Nanobody substitutions against a YmaF-like protein

A phenylalanine offers its ring from a beta strand of the target, a YmaF-like protein from Bacillota. The strands around it present a largely hydrophobic surface, bordered by loops that carry a pair of glycines, an arginine, an aspartate and a proline.

Target sequence: MSVECDSLSYPCFDYHEHVHGHGGRTSCIEGHAHLHPGVTGPPQPAEGSHIHDIRGMTTFDDGHTHAYFAVTGPAVPLPGGYHTHYISFETNMVDGHRHRVMGFVDPSTR

Starting nanobody (VHH): QVQLVESGGGLVQPGGSLRLSCAASGFTSKYDIMNWVRQPPGKGLEWVSGILSDGKTKTYADSVEGRFTIIRDNDKKMVYLQMTSLKTEDTAVYYCAKDDAEERDGLIIPVNDWSEGQGTQVTVSS

Predicted structure:
Amino acid sequence: MSVECDSLSYPCFDYHEHVHGHGGRTSCIEGHAHLHPGVTGPPQPAEGSHIHDIRGMTTFDDGHTHAYFAVTGPAVPLPGGYHTHYISFETNMVDGHRHRVMGFVDPSTR
Amino acid sequence: QVQLVESGGGLVQPGGSLRLSCAASGFTSKYDIMNWVRQPPGKGLEWVSGILSDGKTKTYADSVEGRFTIIRDNDKKMVYLQMTSLKTEDTAVYYCAKDDAEERDGLIIPVNDWSEGQGTQVTVSS
């Protein structure tokens, strides 16, 4: 769908707008872990594929939260026309520690 | 408790081949996704390949597709990464990692509660 962005040499990206839900448990550090429920940002072009921003705050556990901001890996095709993205990042430091997040976002059909 | 032990790393020349192995034990989930991730020197983790518990649904990062093959033997609880046409950019510590999964409405949904091994070093240098 090449609706008009005008002809000034900027291509309109015709990748379908979508996002992925995400969640899961962080690494266990200092005797606790957090969950990272959320929704990614919209797709951004990457060579041959696309990625998403992932940002937010963890759940409140052990008296605090952590912030995070990262990008996903490129799309990974799944059966049935679905796809997912790998995520791997660390939270910010709070109270002298960070947590690691590894996983995949919820599948989506583009 | 899940335990994952990687082996098979080493020094190879560009264009060479190497096969990594991951021995897995302590699995309690019916569904999982087995993965290889790598950490190049001074960089963050990069996902390389994944394989579902059916042993058939395989995925690869663009940078390795056509050169690496992931193989899973559920009976022996082994996962392999067959690497060919190695490049200096493939130099990294390679980790085997397991993510539990659930089936919901016919889809395999990752739980995102990872286990990983200690890693095995692959160095590609002339």

All structures here are computed, and every statement about binding is a prediction from a modeled interface, with nothing measured. Residues are numbered sequentially along each chain, not by an antibody scheme.

The phenylalanine is target Phe104. At the start, binder Trp47 in the framework and Trp114 near the end of CDR3 both rest against it, and binder Asn112 hydrogen bonds to its backbone. Each trial modifies the incumbent, the best design so far.

Trial 1 makes L107I/D113E in CDR3, and predicted binding is essentially unchanged. Ile107 keeps the leucine's contact with target Tyr82 and adds target Pro107, while Glu113 preserves the aspartate's salt bridge to target Arg25. Elsewhere binder Pro110 gains target Pro107, but binder Trp114 loses Phe104. Both substitutions conserve the chemistry, and the starting design stays.

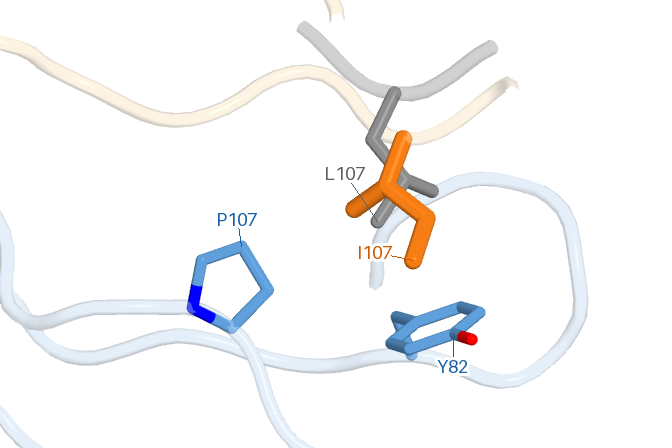
L107I beside target Tyr82 and Pro107, with the old side chain in gray, the new one in orange and target residues in blue. Throughout, dashed lines are the polar contacts of just the one model drawn; the text counts only contacts that most of the models share.

Trial 2, T59M/P110Y, leaves predicted affinity about level. Met59, just past CDR2, meets target Val76 as threonine does. In CDR3, Pro110 only grazes target Phe104 and Val105, whereas tyrosine lies against Phe104. That gain may be offset as binder Ile109 parts from target Pro107 and binder Trp114 from Phe104. Neither substitution is kept.

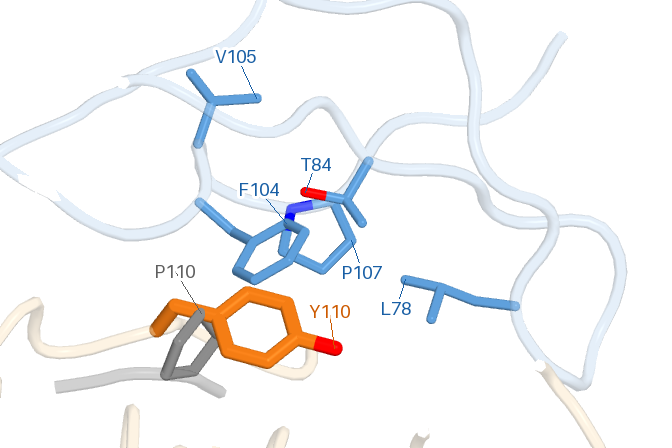
P110Y with target Leu78, Thr84, Phe104, Val105 and Pro107.

Trial 3 introduces T59Y/N112K, and predicted binding is reduced. In the incumbent, Asn112 of CDR3 sits on target Gly103 and hydrogen bonds to the backbone of target Gly23, Arg25 and Phe104. The variant cannot be placed reliably, so its contacts are unknown. A long, charged lysine may fit poorly so close to the backbone, though a bulky tyrosine by target Val76 could also be responsible. The pair is dropped.

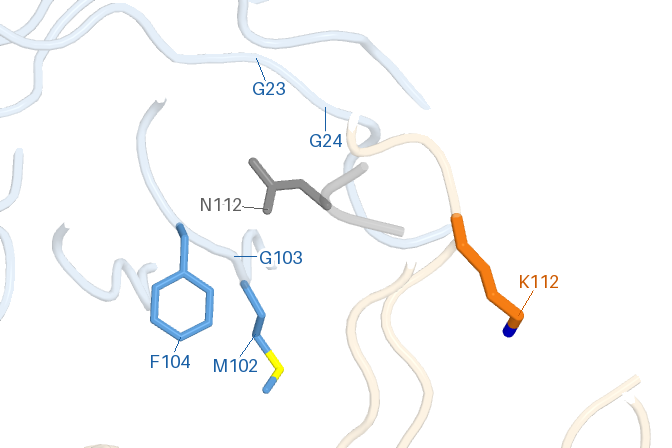
N112K laid onto the incumbent's pose, near target Gly23, Gly24, Gly103 and Phe104.

Trial 4 is I109V, and the predicted effect is neutral. Valine touches target Pro107 just as isoleucine does, suggesting that this CDR3 position can spare a carbon. A salt bridge appears between binder Arg104 and target Asp106 without evident benefit, and the incumbent stands.

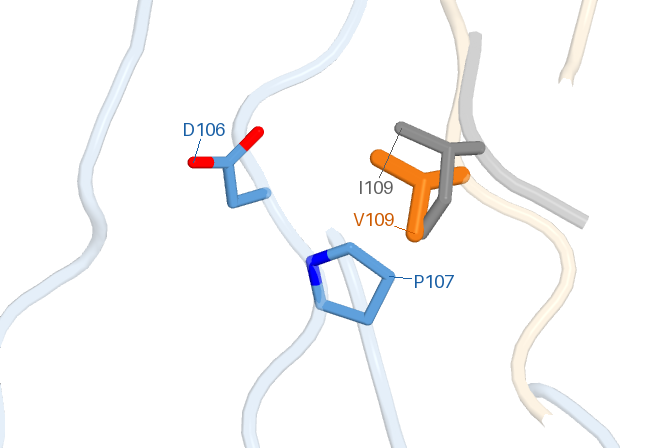
I109V next to target Asp106 and Pro107.

Trial 5 tests N112S/W114T, which is expected to be a weaker binder. Along with the asparagine, it removes a tryptophan that covers target Met102, Gly103 and Phe104 and hydrogen bonds to the Met102 backbone. No dependable binding geometry emerges. Two small polar side chains probably cannot cover the same stretch of strand, but their effects cannot be separated, and both are discarded.

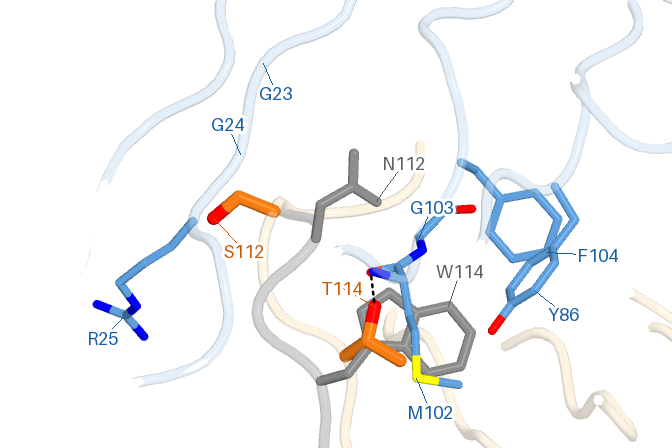
N112S/W114T with target Gly23 to Arg25, Tyr86 and Met102 to Phe104.

Trial 6 makes E102V/L107V, and predicted binding is improved. Val107 retains the contact with target Tyr82 and also reaches target Pro107, a reasonable setting for a compact hydrophobic group. Binder position 102, also in CDR3, has no lasting target contact as either glutamate or valine. Isoleucine at 107 touches the same two residues in trial 1 without a gain, so contacts alone do not explain the result, and neither substitution can take sole credit. Both enter the new incumbent.

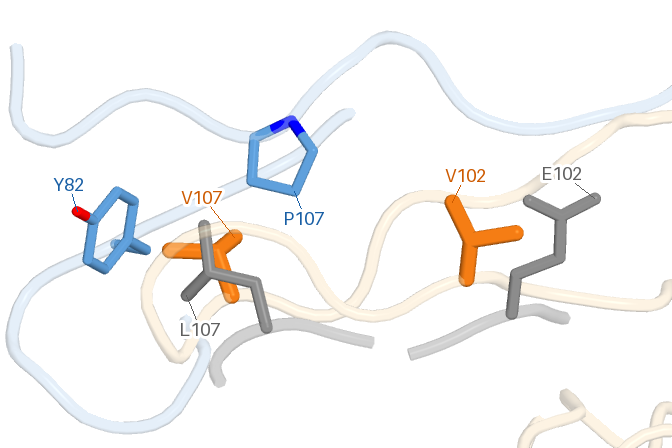
E102V/L107V with target Tyr82 and Pro107.

With T57R/W114R in trial 7, predicted affinity is much lower. Thr57 in CDR2 ordinarily leans on target Pro79, and binder Trp114 on the strand from Met102 to Phe104. The arginines bring charge to both of these nonpolar patches, a plausible reason why the model finds no convincing arrangement. Either could be at fault, and neither is retained.

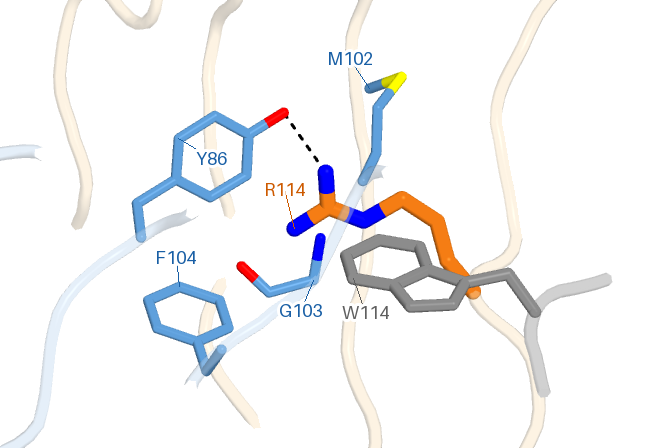
W114R with target Tyr86, Met102, Gly103 and Phe104.

Trial 8 is N112D alone, and the predicted effect is strongly negative. Aspartate has nearly the shape of asparagine, yet the variant has no trustworthy pose. Its side chain cannot donate hydrogen bonds to backbone carbonyls such as those of target Gly23 and Phe104, and its charge may be unwelcome near target Asp106. The incumbent keeps asparagine.

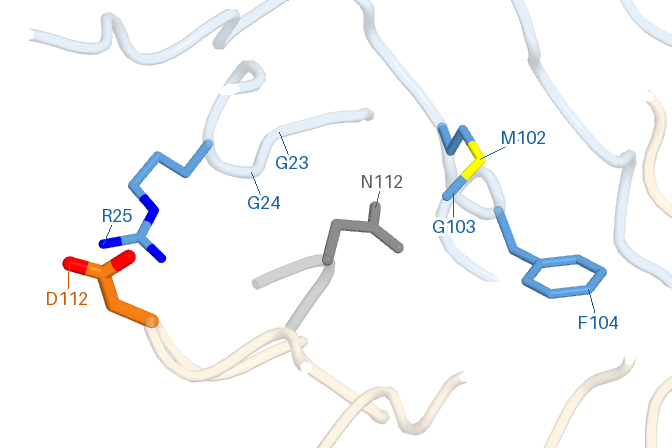
N112D laid onto the incumbent's pose, beside target Gly23 to Arg25 and Met102 to Phe104.

Trial 9, N112G, gives weaker predicted binding. Glycine merely brushes target Gly24 and Arg25, and the asparagine's hydrogen bonds are gone. Binder Leu52, Thr57 and Asp99 pick up target Leu78, Pro77 and Phe104 respectively, but these contacts apparently do not replace a hold on the target backbone. The substitution is set aside.

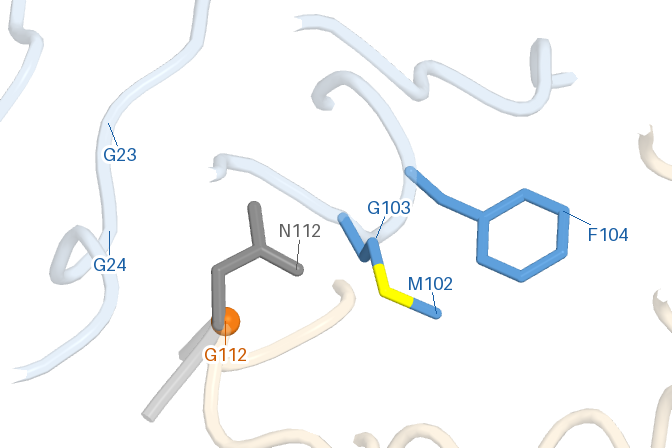
N112G with target Gly23, Gly24 and Met102 to Phe104.

Trial 10 introduces P110F, and predicted affinity is higher. In the incumbent, the proline touches target Phe104 and Pro107. Phenylalanine keeps Phe104 and extends to target Leu78 and Thr84, probably burying more of the hydrophobic sheet. This seems to outweigh two losses, the contact of binder Ile109 with target Pro107 and the hydrogen bond from binder Trp114 to target Met102. The lack of a gain with tyrosine in trial 2 could reflect its hydroxyl, its partner substitution or the earlier background. Phe110 is carried forward.

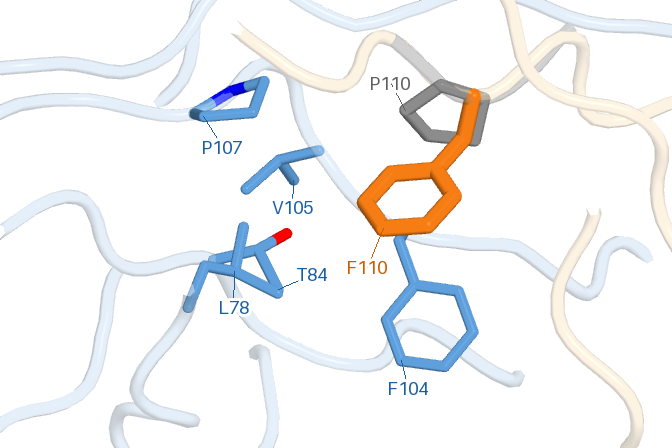
P110F among target Leu78, Thr84, Phe104, Val105 and Pro107.

Trial 11 pairs N35L/I108V, and predicted binding is weaker. Position 35, at the end of CDR1, contacts target Phe104 as either residue. Position 108 in CDR3 stays marginal, skimming target Pro107 before and both Pro79 and Pro107 after. The tryptophans change more: binder Trp47 loses target Phe104, and binder Trp114 loses a contact it now has with target Tyr86, although it regains its hydrogen bond to Met102. The incumbent holds.

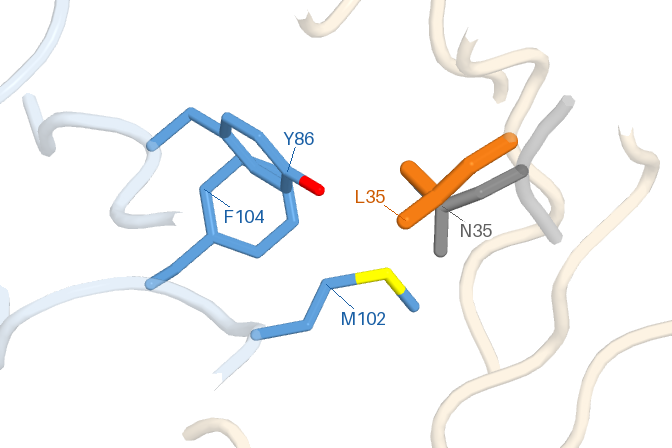
N35L with target Tyr86, Met102 and Phe104.

Trial 12 takes N35L by itself, and predicted binding is again reduced. Leucine still touches target Phe104, and the same tryptophan contacts are lost and regained, so I108V is not needed to produce those changes. The likely reading is that leucine, although more hydrophobic, disturbs how the neighboring rings sit on the target. Asn35 remains.

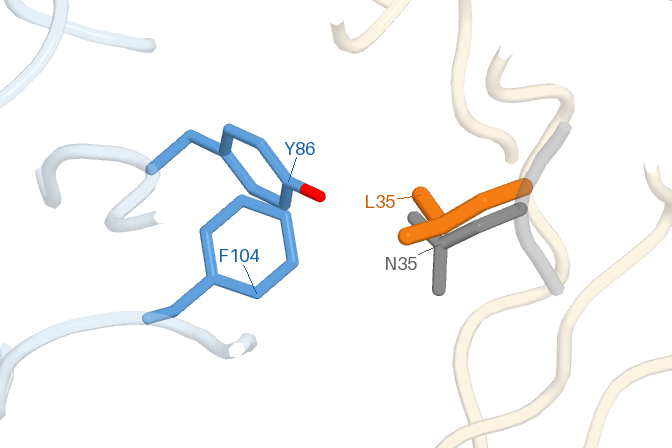
N35L beside target Tyr86 and Phe104.

In trial 13, W114M is expected to be a much weaker binder. Methionine still lies along target Met102, Gly103 and Phe104, but it misses target Tyr86, and binder Trp47 comes away from Phe104. A flexible hydrophobic chain appears to be a poor replacement for the broad, rigid indole, which may also support the packing next to it. The tryptophan stays.

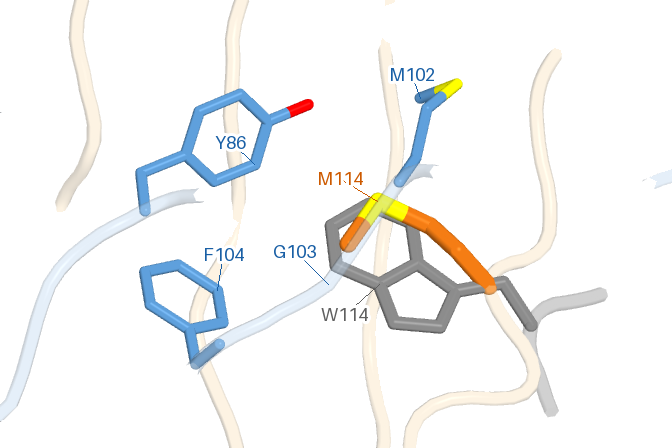
W114M against target Tyr86 and Met102 to Phe104.

Trial 14 makes F110V, and predicted binding is sharply reduced. The ring spanning target Leu78, Thr84 and Phe104 is removed, and the variant's placement is too uncertain to read. Valine is probably too short to bridge that patch. Size cannot be the whole explanation, since earlier incumbents manage with proline, which may shape the loop in a way valine does not. Phe110 is retained.

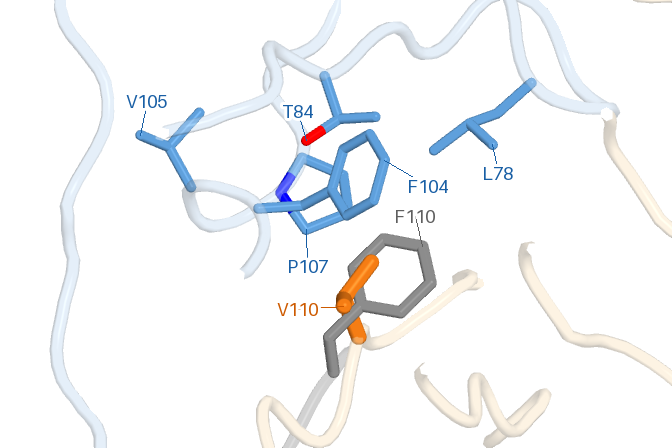
F110V with target Leu78, Thr84, Phe104, Val105 and Pro107.

Trial 15 tests D113F, and predicted affinity is far lower. Binder Asp113 rests against target Arg25 and forms a salt bridge with it, which phenylalanine cannot do. The variant yields no reliable complex, so the lost charge pairing is an inferred cause, but it agrees with the tolerance of glutamate in trial 1. The substitution is rejected.

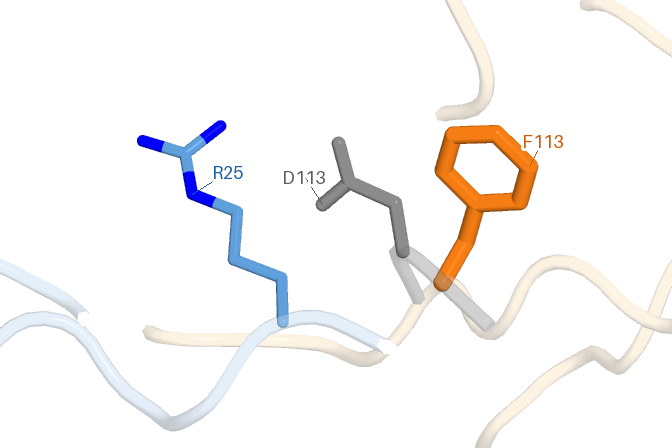
D113F beside target Arg25.

For trial 16, F110P/D113F, the predicted effect is strongly negative. The pair gives up both the ring on target Leu78, Thr84 and Phe104 and the acid facing target Arg25, and its position on the target is unresolved. Restoring the original proline does not rescue D113F, and the incumbent is unaltered.

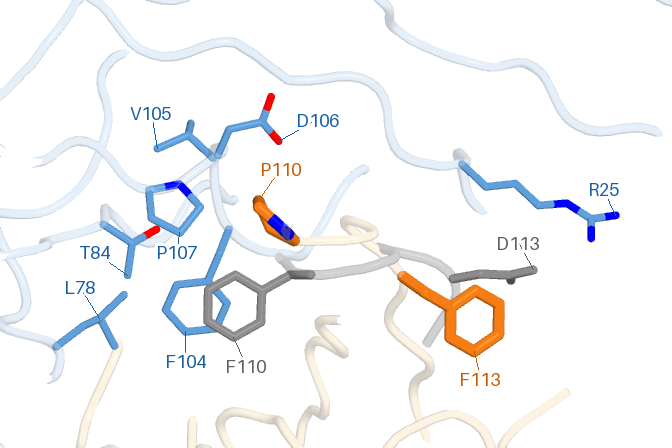
F110P/D113F with target Arg25, Leu78, Thr84 and Phe104 to Pro107.

Trial 17 is V107Y, and predicted binding is weaker. Tyrosine keeps the valine's contacts with target Tyr82 and Pro107 and even adds a hydrogen bond to the Pro107 backbone, while binder Asp113 stops packing against target Arg25. The contacts do not clearly account for the decline, though the larger ring may shift the loop. Val107 stays in place.

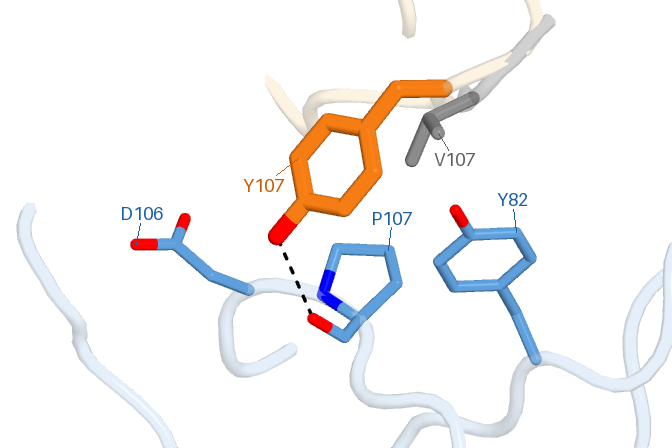
V107Y near target Tyr82, Asp106 and Pro107.

Trial 18 makes N112H, and predicted binding is stronger. Histidine keeps the hydrogen bond to the target Phe104 backbone and gives up those to Gly23 and Arg25, along with the Gly103 contact. Instead it lies against target Gly23 and Gly24 and hydrogen bonds to target Asp106. A flat ring that can donate hydrogen bonds seems well matched to exposed glycine backbone beside an acid, a combination that lysine, serine, aspartate and glycine do not offer. Binder Leu45 and Asp113 lose packing with target Arg100 and Arg25 respectively, but His112 joins the incumbent.

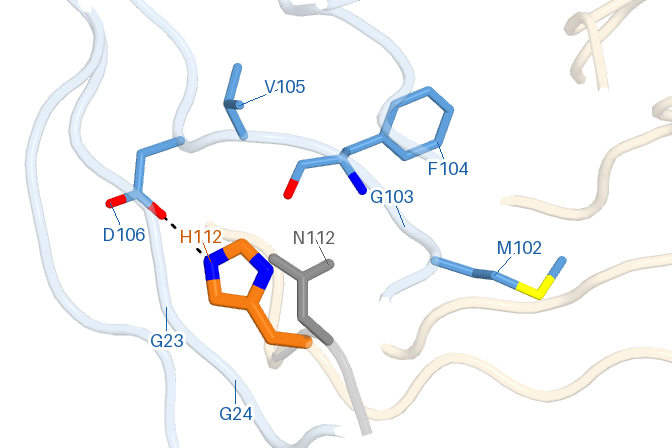
N112H with target Gly23, Gly24 and Met102 to Asp106.

Trial 19 introduces W114V, and predicted affinity is much lower. Where tryptophan reaches target Tyr86, Met102, Gly103 and Phe104, valine reaches only Met102. Binder Trp47 also loses Phe104, and binder Thr57 loses target Pro79. New contacts from binder Leu52 to target Leu78, Asp99 to Phe104 and His112 to the Gly23 backbone do not compensate. As with methionine, the missing indole surface is the probable cause, and the substitution is dropped.

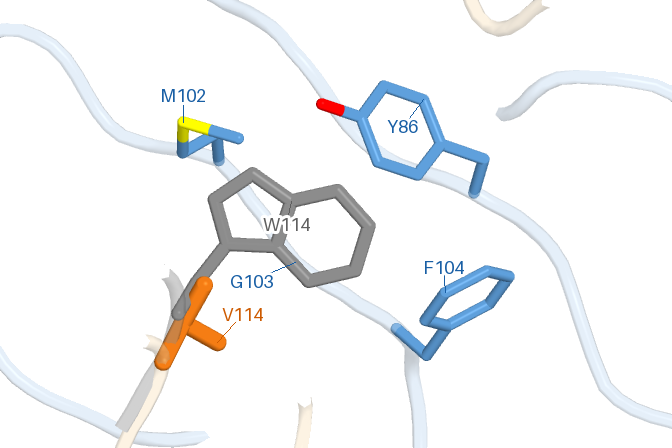
W114V with target Tyr86, Met102, Gly103 and Phe104.

The best design overall comes from trial 18 and carries E102V/L107V/P110F/N112H. It is expected to be a much stronger binder than the starting nanobody, with moderate confidence in its modeled interface.

Final sequence: QVQLVESGGGLVQPGGSLRLSCAASGFTSKYDIMNWVRQPPGKGLEWVSGILSDGKTKTYADSVEGRFTIIRDNDKKMVYLQMTSLKTEDTAVYYCAKDDAVERDGVIIFVHDWSEGQGTQVTVSS

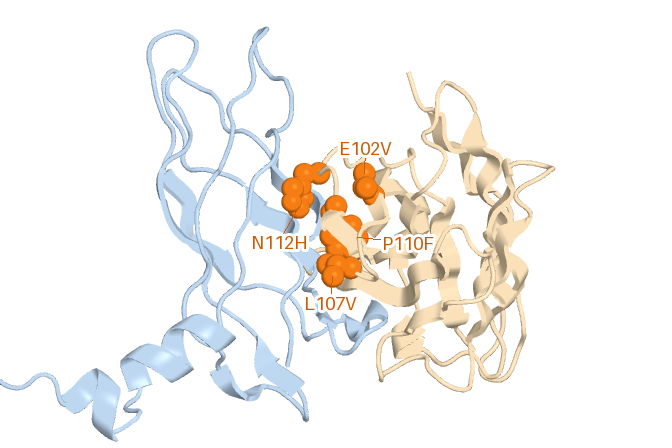
The whole final complex, with the target in pale blue, the binder in pale orange and the side chains of E102V/L107V/P110F/N112H as orange spheres.

For this target, the predictions favor aromatic side chains gathered around Phe104. Binder Trp114 covers target Tyr86 and Met102 to Phe104, and binder Phe110 spans target Leu78, Thr84, Phe104 and, in the final model, Pro107. Binder Trp47, never substituted, completes the cluster over target Val76, Tyr86 and Phe104. Toward the loops, the predictions prefer a planar hydrogen bond donor at binder position 112, histidine ahead of asparagine, and an acid at 113, although its salt bridge to target Arg25 is not among the final model's contacts. A modest aliphatic residue suits binder position 107 beside target Tyr82, with valine's advantage over leucine seen only together with E102V.

The predictions argue against replacing the binder's Trp114, even with another hydrophobic residue such as methionine or valine, and against valine at 110, aspartate or glycine at 112 and tyrosine at 107. They also disfavor making the interface indiscriminately greasy: at binder positions 35 and 113, the original polar residues fare better than leucine and phenylalanine respectively.